The target was a DUF1840 domain-containing protein from Burkholderiaceae, possibly a single domain of it. Its binding site combined strands, loops and a short stretch of helix, with both charged and hydrophobic side chains.

Target sequence: MLVKFHSNATPDVVMLRDLAGYLLGIIGKRIGSRGVILHDEVGTAIDRLETVLKEDERIAYEHGAVYHPLSRTAEPSGMGLQSRALPFLDMLREARRKDADIIWSA

Starting binder, a 121-residue nanobody: QVQLVESGGGLVQPGGSLRLSCAASGFTISSYPMTWVRQAPGKGPEWIATILSSGIAEYADSTKGRFTISRDNAKNTLYLQMTSLKPEDTALYYCARLKNFDGEDPDFDYRGPGTQVTVSS

Co-folded model of the target and the binder:
């Protein structure tokens, strides 16, 4: 099931509901059938998302080093959360820059 | 002090039209998402339409195509143009400033007392 995010600031961003629900949850939103990220909420949303993505990357790196010290070379083995979240994060950044709202529908 | 005051309600025959107004004071209406809600006797509140600060408007399915939300920034006033009115549209209509809209529940930080719309033959 796909979720579409729309803003006057950017082209639409489309993703699977599970990822959308996770990213919306990070920024404090419940997914439902629709919703709004208000322009005055966008800055906080960016801060929350960036913080979680940076901590996710750090934990994955440290757990790799702790559990498998010699296997660190296998770290770039697929799409991590940061890569999958990037289109949404870029949308938030453009919305912030243009002082625009974002809406979503499932 | 934020204040919202609705007007333009009244008695109208089925098929008729009305335009509701919501005069805002204490804030700039174009800087916030604004919403119309209605409540019929014995029913819970029903979201009708929201206009975002960008000008994007969203409508409930029940009134889509018949009702139009708009605003006049120079007058700091929100409008609801209603056409093709039906007895089922009979309700207290009020405007509200949207605080949050996620999941299925919009949340408001300020609302007006409302204006009565009665559609009857």
């Amino acid at each position: 099931m796909l979720v579409k995010f729309h803003s006057n600031a950017t082209p639409d961003v489309v993703m699977l509901r599970d990822l959308a629900g996770y990213l919306l949850g990070i920024i404090g939103k419940r997914i439902g059938s629709r919703g709004v990220i208000l322009h005055d909420e966008v800055g906080t949303a960016i801060d929350r998302l960036e913080t979680v993505l940076k901590e996710d990357e750090r934990i994955a790196y440290e757990h790799g080093a702790v559990y498998h010290p010699l296997s660190r070379t296998a770290e770039p083995s697929g799409m991590g959360l940061q890569s999958r979240a990037l289109p949404f994060l870029d949308m938030l950044r453009e919305a912030r820059r243009k002082d625009a709202d974002i809406i979503w529908s499932a | 002090q934020v204040q919202l005051v609705e007007s333009g309600g009244g008695l109208v025959q089925p098929g008729g039209s009305l335009r509701l107004s919501c005069a805002a004071s204490g804030f700039t209406i174009s800087s916030y998402p604004m919403t119309w809600v209605r409540q019929a006797p014995g029913k819970g509140p029903e979201w009708i339409a929201t206009i975002l600060s960008s000008g994007i408007a969203e409508y409930a399915d029940s009134t889509k195509g018949r009702f139009t939300i708009s605003r006049d920034n120079a007058k700091n006033t929100l409008y609801l143009q209603m056409t093709s009115l039906k007895p089922e549209d009979t309700a207290l209509y009020y405007c509200a400033r949207l605080k949050n809209f996620d999941g299925e529940d919009p949340d408001f930080d300020y609302r007006g007392p409302g204006t009565q719309v009665t559609v009857s033959s």

Numbering is sequential along each chain and follows no antibody scheme. All structures and outcomes were computed, not measured. Each round was compared with the parent, the best design up to that point.

## Round 1: Position 104

The change was E to Q at position 104 in CDR3, where the glutamate hydrogen-bonded to target S33. The resulting nanobody was predicted to be a looser binder than the parent and was set aside. It could not be placed reliably on the target, but since glutamine is similar in size, the lost negative charge may have mattered.

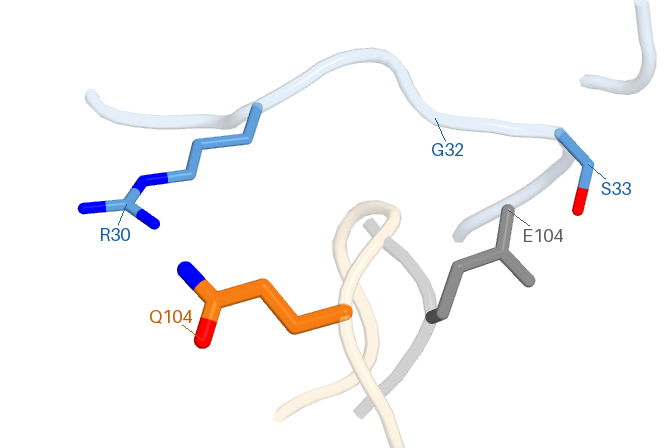
E to Q at position 104 is shown with the old side chain gray, the new one orange, and target R30, G32 and S33 blue. In every panel, a dashed line is a polar contact in that particular model; the text follows the consensus of the predictions, so the two can differ.

## Round 2: Positions 54, 100 and 104

This round combined S to R at position 54 in CDR2 with N to S at position 100 and E to Q at position 104 in CDR3. S54 had only grazed target N8 and D101, while N100 and E104 hydrogen-bonded to target K29 and S33, respectively. Following these changes, predicted binding was enhanced, and all three were carried forward.

R54 lay against target H39, D99 and D101, forming a salt bridge with D99, whereas S100 and Q104 made no lasting contact. An arginine reaching this acidic loop plausibly explained the gain, although it was not tested alone.

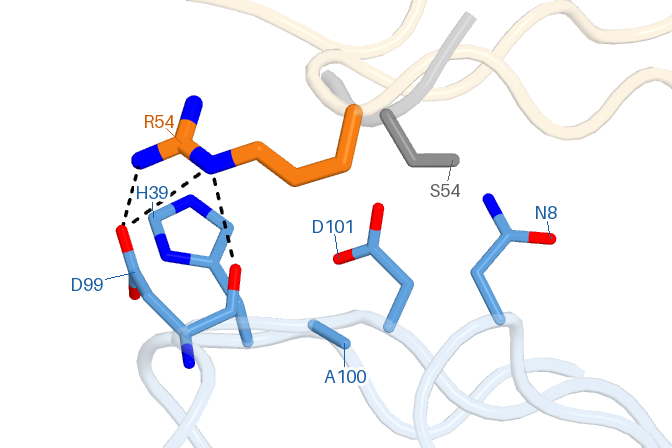
S to R at position 54 is shown near target H39, D99 and D101.

## Round 3: Positions 59, 101 and 103

The changes were Y to R at position 59, F to L at position 101 and G to R at position 103. Y59 in CDR2 only brushed target R34. In CDR3, F101 rested on target R34 and V36 and paired with the V36 backbone, while G103 paired with the backbone of target R30. The modelled complex was likely far looser than with the parent, which was retained. No dependable structure emerged. Loss of the aromatic ring may have contributed, but the changes could not be separated.

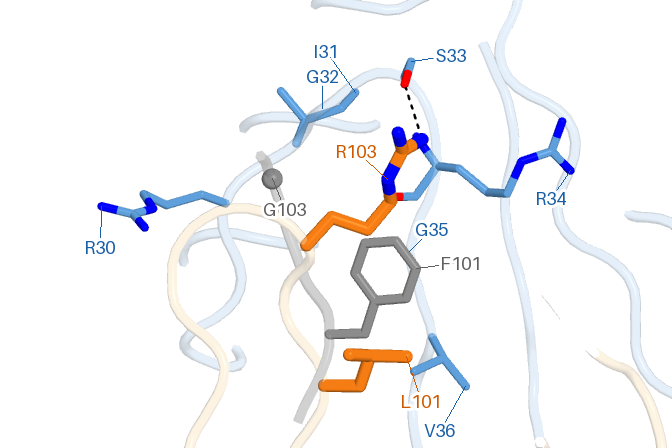
F to L at position 101 and G to R at position 103 are shown along target R30 to V36.

## Round 4: Position 104

The change Q to D at position 104 replaced a residue with no steady partner. Calculations indicated that it favored complex formation, and it was kept. D104 packed against target G32 and S33 and hydrogen-bonded to S33 and the backbone of S33 and R34. Binder D102 also gained a hydrogen bond to target R30. A short carboxylate probably suited the hydrogen-bond donors of this loop.

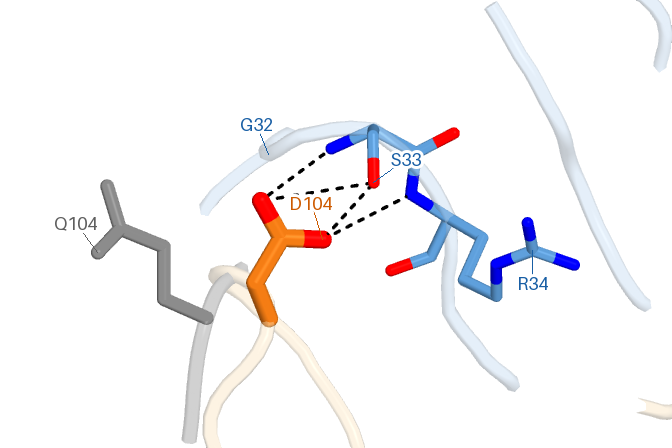
Q to D at position 104 is shown beside target G32, S33 and R34.

## Round 5: Positions 52, 101 and 104

This variant carried L to I at position 52, F to R at position 101 and D to E at position 104. L52 in CDR2 touched target V36 and D101, F101 covered target R34 and V36, and D104 held the loop around target S33. The result was predicted to be a much looser binder than the parent and was discarded. Its placement was uncertain, although an arginine facing target R34 could have traded packing for repulsion.

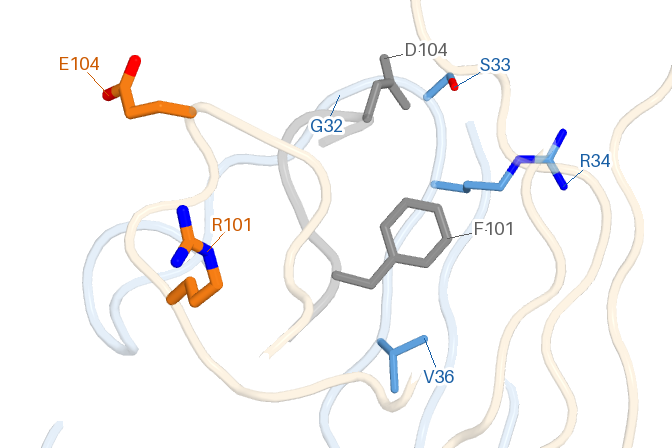
F to R at position 101 and D to E at position 104 are laid onto the parent's pose near target S33, R34 and V36.

## Round 6: Position 58

The change was E to M at position 58 in CDR2. The glutamate had formed a salt bridge with target R34 at the start, but in the parent it touched only target I103. Following the change, computed binding was enhanced, and the variant became the parent. M58 packed against target R34, V36 and I103, suggesting that a flexible, nonpolar side chain better matched this strand surface.

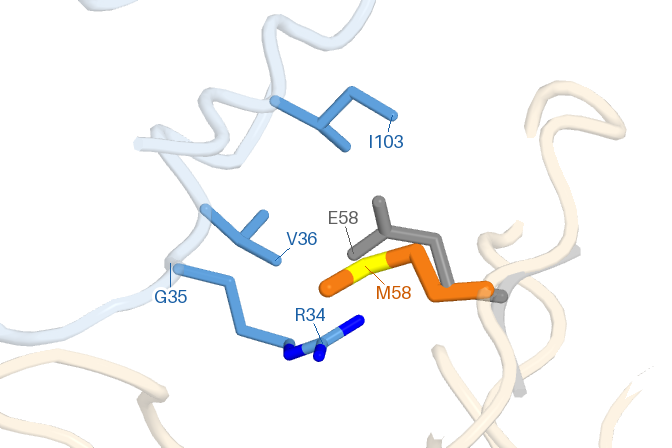
E to M at position 58 is shown with target R34, V36 and I103.

## Round 7: Position 56

The change I to H at position 56 altered a CDR2 residue lying against target N8 and I103. The modelled complex was likely looser than with the parent, so isoleucine stayed. H56 kept only the I103 contact, and binder R54 and D102 lost some of their interactions. The polar ring seemed to fit less well and to unsettle the interface.

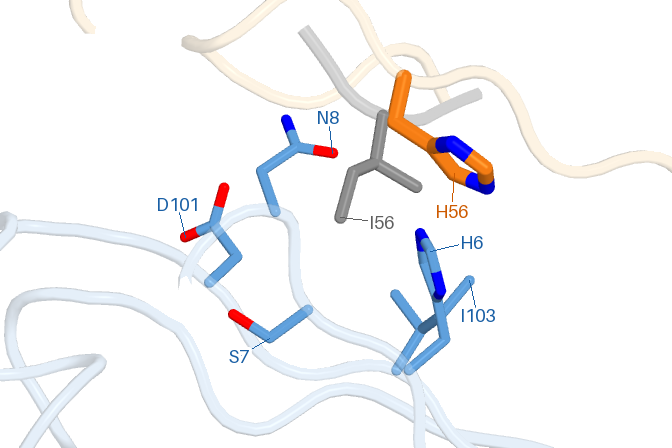
I to H at position 56 is shown near target N8 and I103.

## Round 8: Position 100

The change was S to I at position 100, where serine only skimmed target K29 and E41. Calculations indicated that it was about neutral toward complex formation, and it was not adopted. I100 scarcely reached target K29, so the added hydrophobic bulk apparently found little to cover.

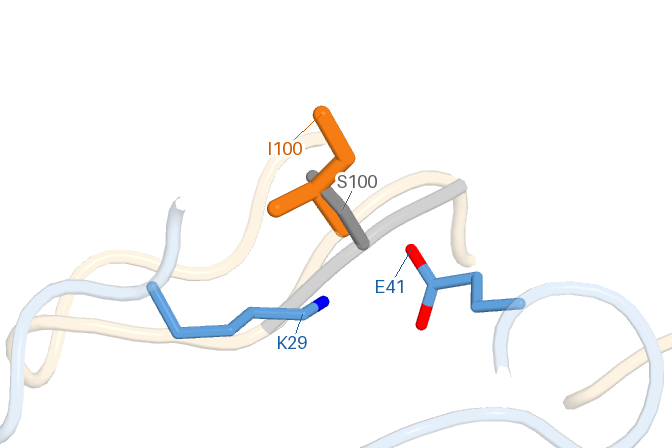
S to I at position 100 is shown with target K29 and E41.

## Round 9: Position 56

The change I to Y at position 56 again replaced the residue against target N8 and I103. The resulting nanobody was predicted to bind more loosely than the parent and was dropped. Y56 touched target H6 and I103 but left N8, while binder R54 lost a hydrogen bond to target D101 and binder D102 lost packing against target R30. As with histidine, a ring appeared less suitable than a compact aliphatic group.

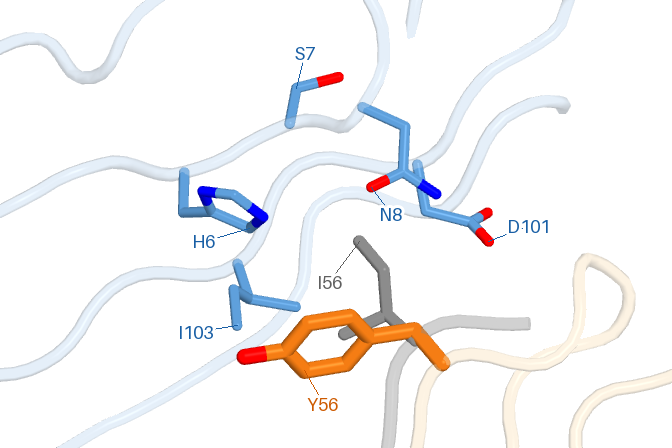
I to Y at position 56 is shown near target H6, N8 and I103.

## Round 10: Position 102

The change was D to R at position 102 in CDR3. The aspartate sat against target K29, R30 and W104, holding R30 through hydrogen bonds and a salt bridge. Following the change, predicted binding was greatly reduced, and the parent stood. R102 made only glancing contact with target G28 and R30, probably because the basic loop repelled the longer, positive side chain.

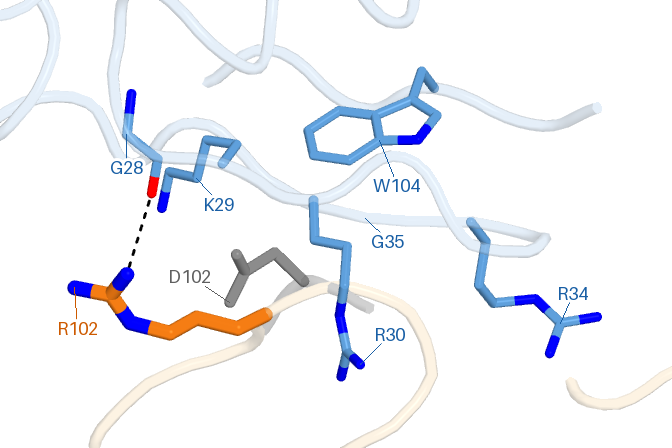
D to R at position 102 is shown with target K29, R30 and W104.

## Round 11: Positions 52, 54 and 105

The changes were L to V at position 52, R to Y at position 54 and D to E at position 105. L52 touched target V36 and D101, R54 engaged target H39, D99 and D101, and D105 in CDR3 formed a salt bridge with target R30. The modelled complex was likely about as tight as with the parent, which was kept.

V52 added contact with target I103, and E105 preserved the salt bridge. Y54 moved to target N8, A100 and the K98 backbone, while binder S53 gained hydrogen bonds to target D101. These gains may have offset the loss of the arginine.

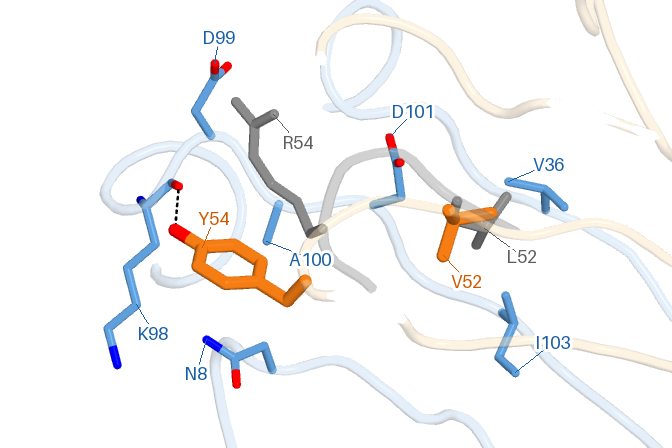
R to Y at position 54 and L to V at position 52 are shown near target N8, V36 and A100, with the parent laid onto the new pose.

## Round 12: Position 52

The change L to W at position 52 enlarged the residue resting on target V36 and D101. Calculations indicated that it strongly disfavored complex formation, and it was rejected. No trustworthy arrangement was found, but the indole was plausibly too large for a space that accommodated leucine or valine.

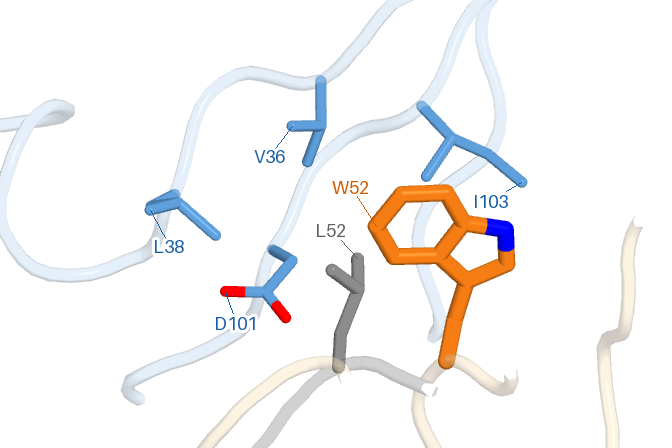
L to W at position 52 is shown with target V36, L38, D101 and I103.

## Round 13: Position 103

The change was G to H at position 103, where glycine shared a backbone hydrogen bond with target R30. The variant was expected to be about as tight a binder as the parent and was not carried forward. H103 kept that bond and added contacts with target R30 and the R34 backbone, but binder D102 and D105 lost their salt bridges to R30. Gains and losses seemed to cancel.

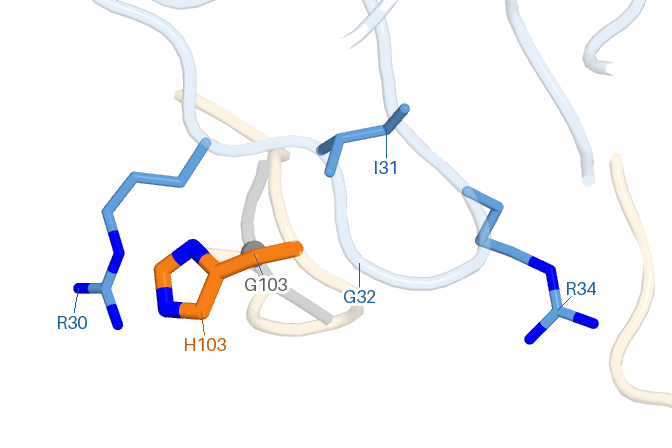
G to H at position 103 is shown beside target R30 and R34.

## Round 14: Position 101

The change F to G at position 101 removed the ring covering target R34 and V36. Afterward, computed binding was sharply reduced, so phenylalanine remained. The variant had no reliable binding geometry. Glycine presumably sacrificed the packing and may have loosened the backbone that paired with target V36.

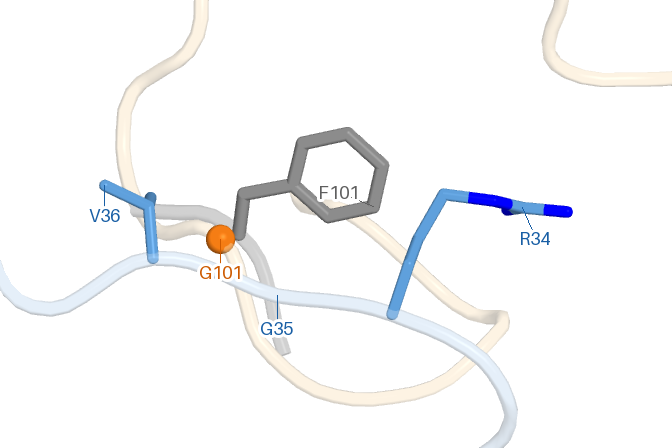
F to G at position 101 is shown with target R34, G35 and V36.

## Round 15: Position 103

The change G to I at position 103 replaced the glycine bonded to the backbone of target R30. The modelled complex was likely far looser than with the parent, and glycine stayed. The isoleucine touched target R34 but lost the R30 bond, and binder P33, M58 and F101 each lost packing. Because histidine had been tolerated, branching close to the backbone was a likelier cause than size alone.

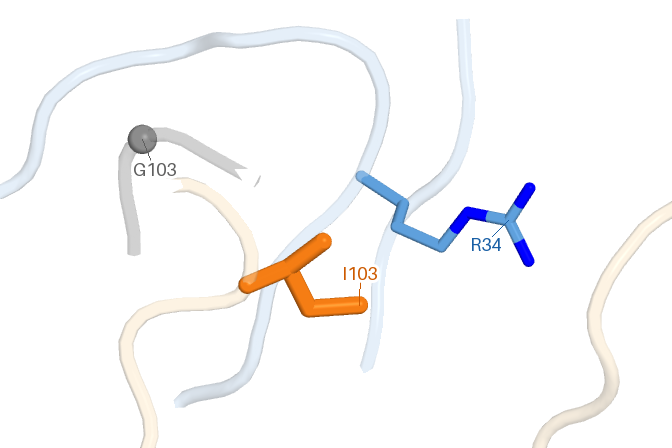
G to I at position 103 is shown near target R34, with the parent laid onto the new pose.

## Round 16: Positions 52, 54 and 100

The changes were L to K at position 52, R to N at position 54 and S to M at position 100. L52 lay on target V36 and D101, R54 held target H39, D99 and D101, and S100 hardly met the target. Calculations indicated that the combination strongly disfavored complex formation, and it was discarded. The structure was too uncertain to show why, though burying a lysine and losing the salt bridge to target D99 were both possible costs.

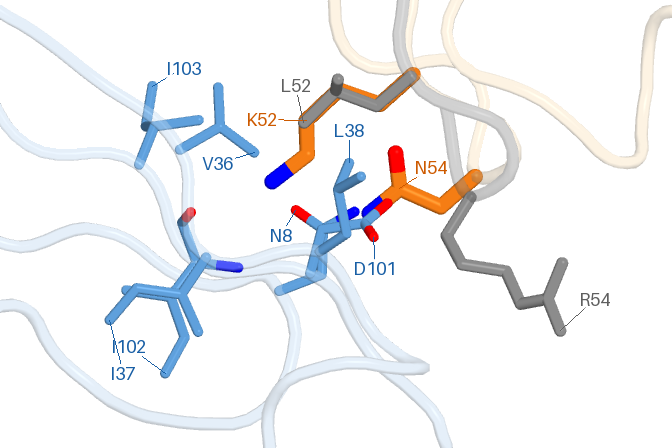
R to N at position 54 and L to K at position 52 are laid onto the parent's pose near target V36, L38 and D101.

## What the predictions favored

The best design came from round 6 and was predicted to bind far better than the start. It carried S to R at position 54, E to M at position 58, N to S at position 100 and E to D at position 104.

Final sequence: QVQLVESGGGLVQPGGSLRLSCAASGFTISSYPMTWVRQAPGKGPEWIATILSRGIAMYADSTKGRFTISRDNAKNTLYLQMTSLKPEDTALYYCARLKSFDGDDPDFDYRGPGTQVTVSS

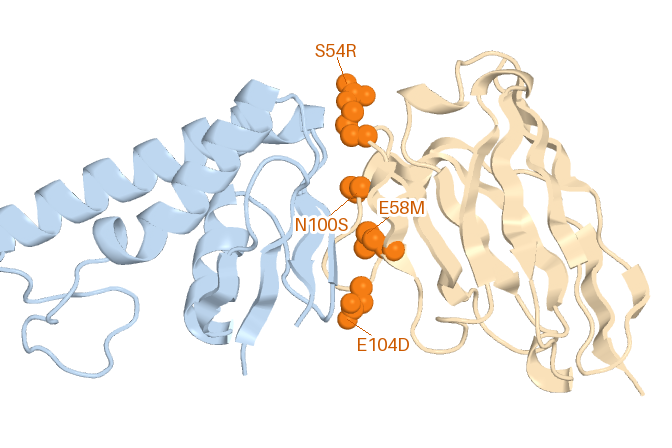
The final complex is shown with the target pale blue, the binder pale orange and the side chains that differ from the start as orange spheres.

The predictions favored a binder with nonpolar contacts flanked by complementary charges. Binder L52, I56, M58 and F101 covered the surface around target V36 and I103, with aliphatic side chains preferred at the first three positions and phenylalanine at 101. Acidic residues at binder positions 102, 104 and 105 suited the target loop from K29 to S33, while binder R54 met target D99 and D101, although tyrosine served about as well in one combination. Binder P33, W47 and D61 added contacts but were never varied, and position 100 appeared to contribute little.

The predictions argued against rings at binder position 56, tryptophan at 52, removal of the ring at 101, a positive charge at 102 and a neutral amide at 104. At 103, they favored residues that preserved the backbone bond to target R30, as glycine and histidine did and isoleucine did not.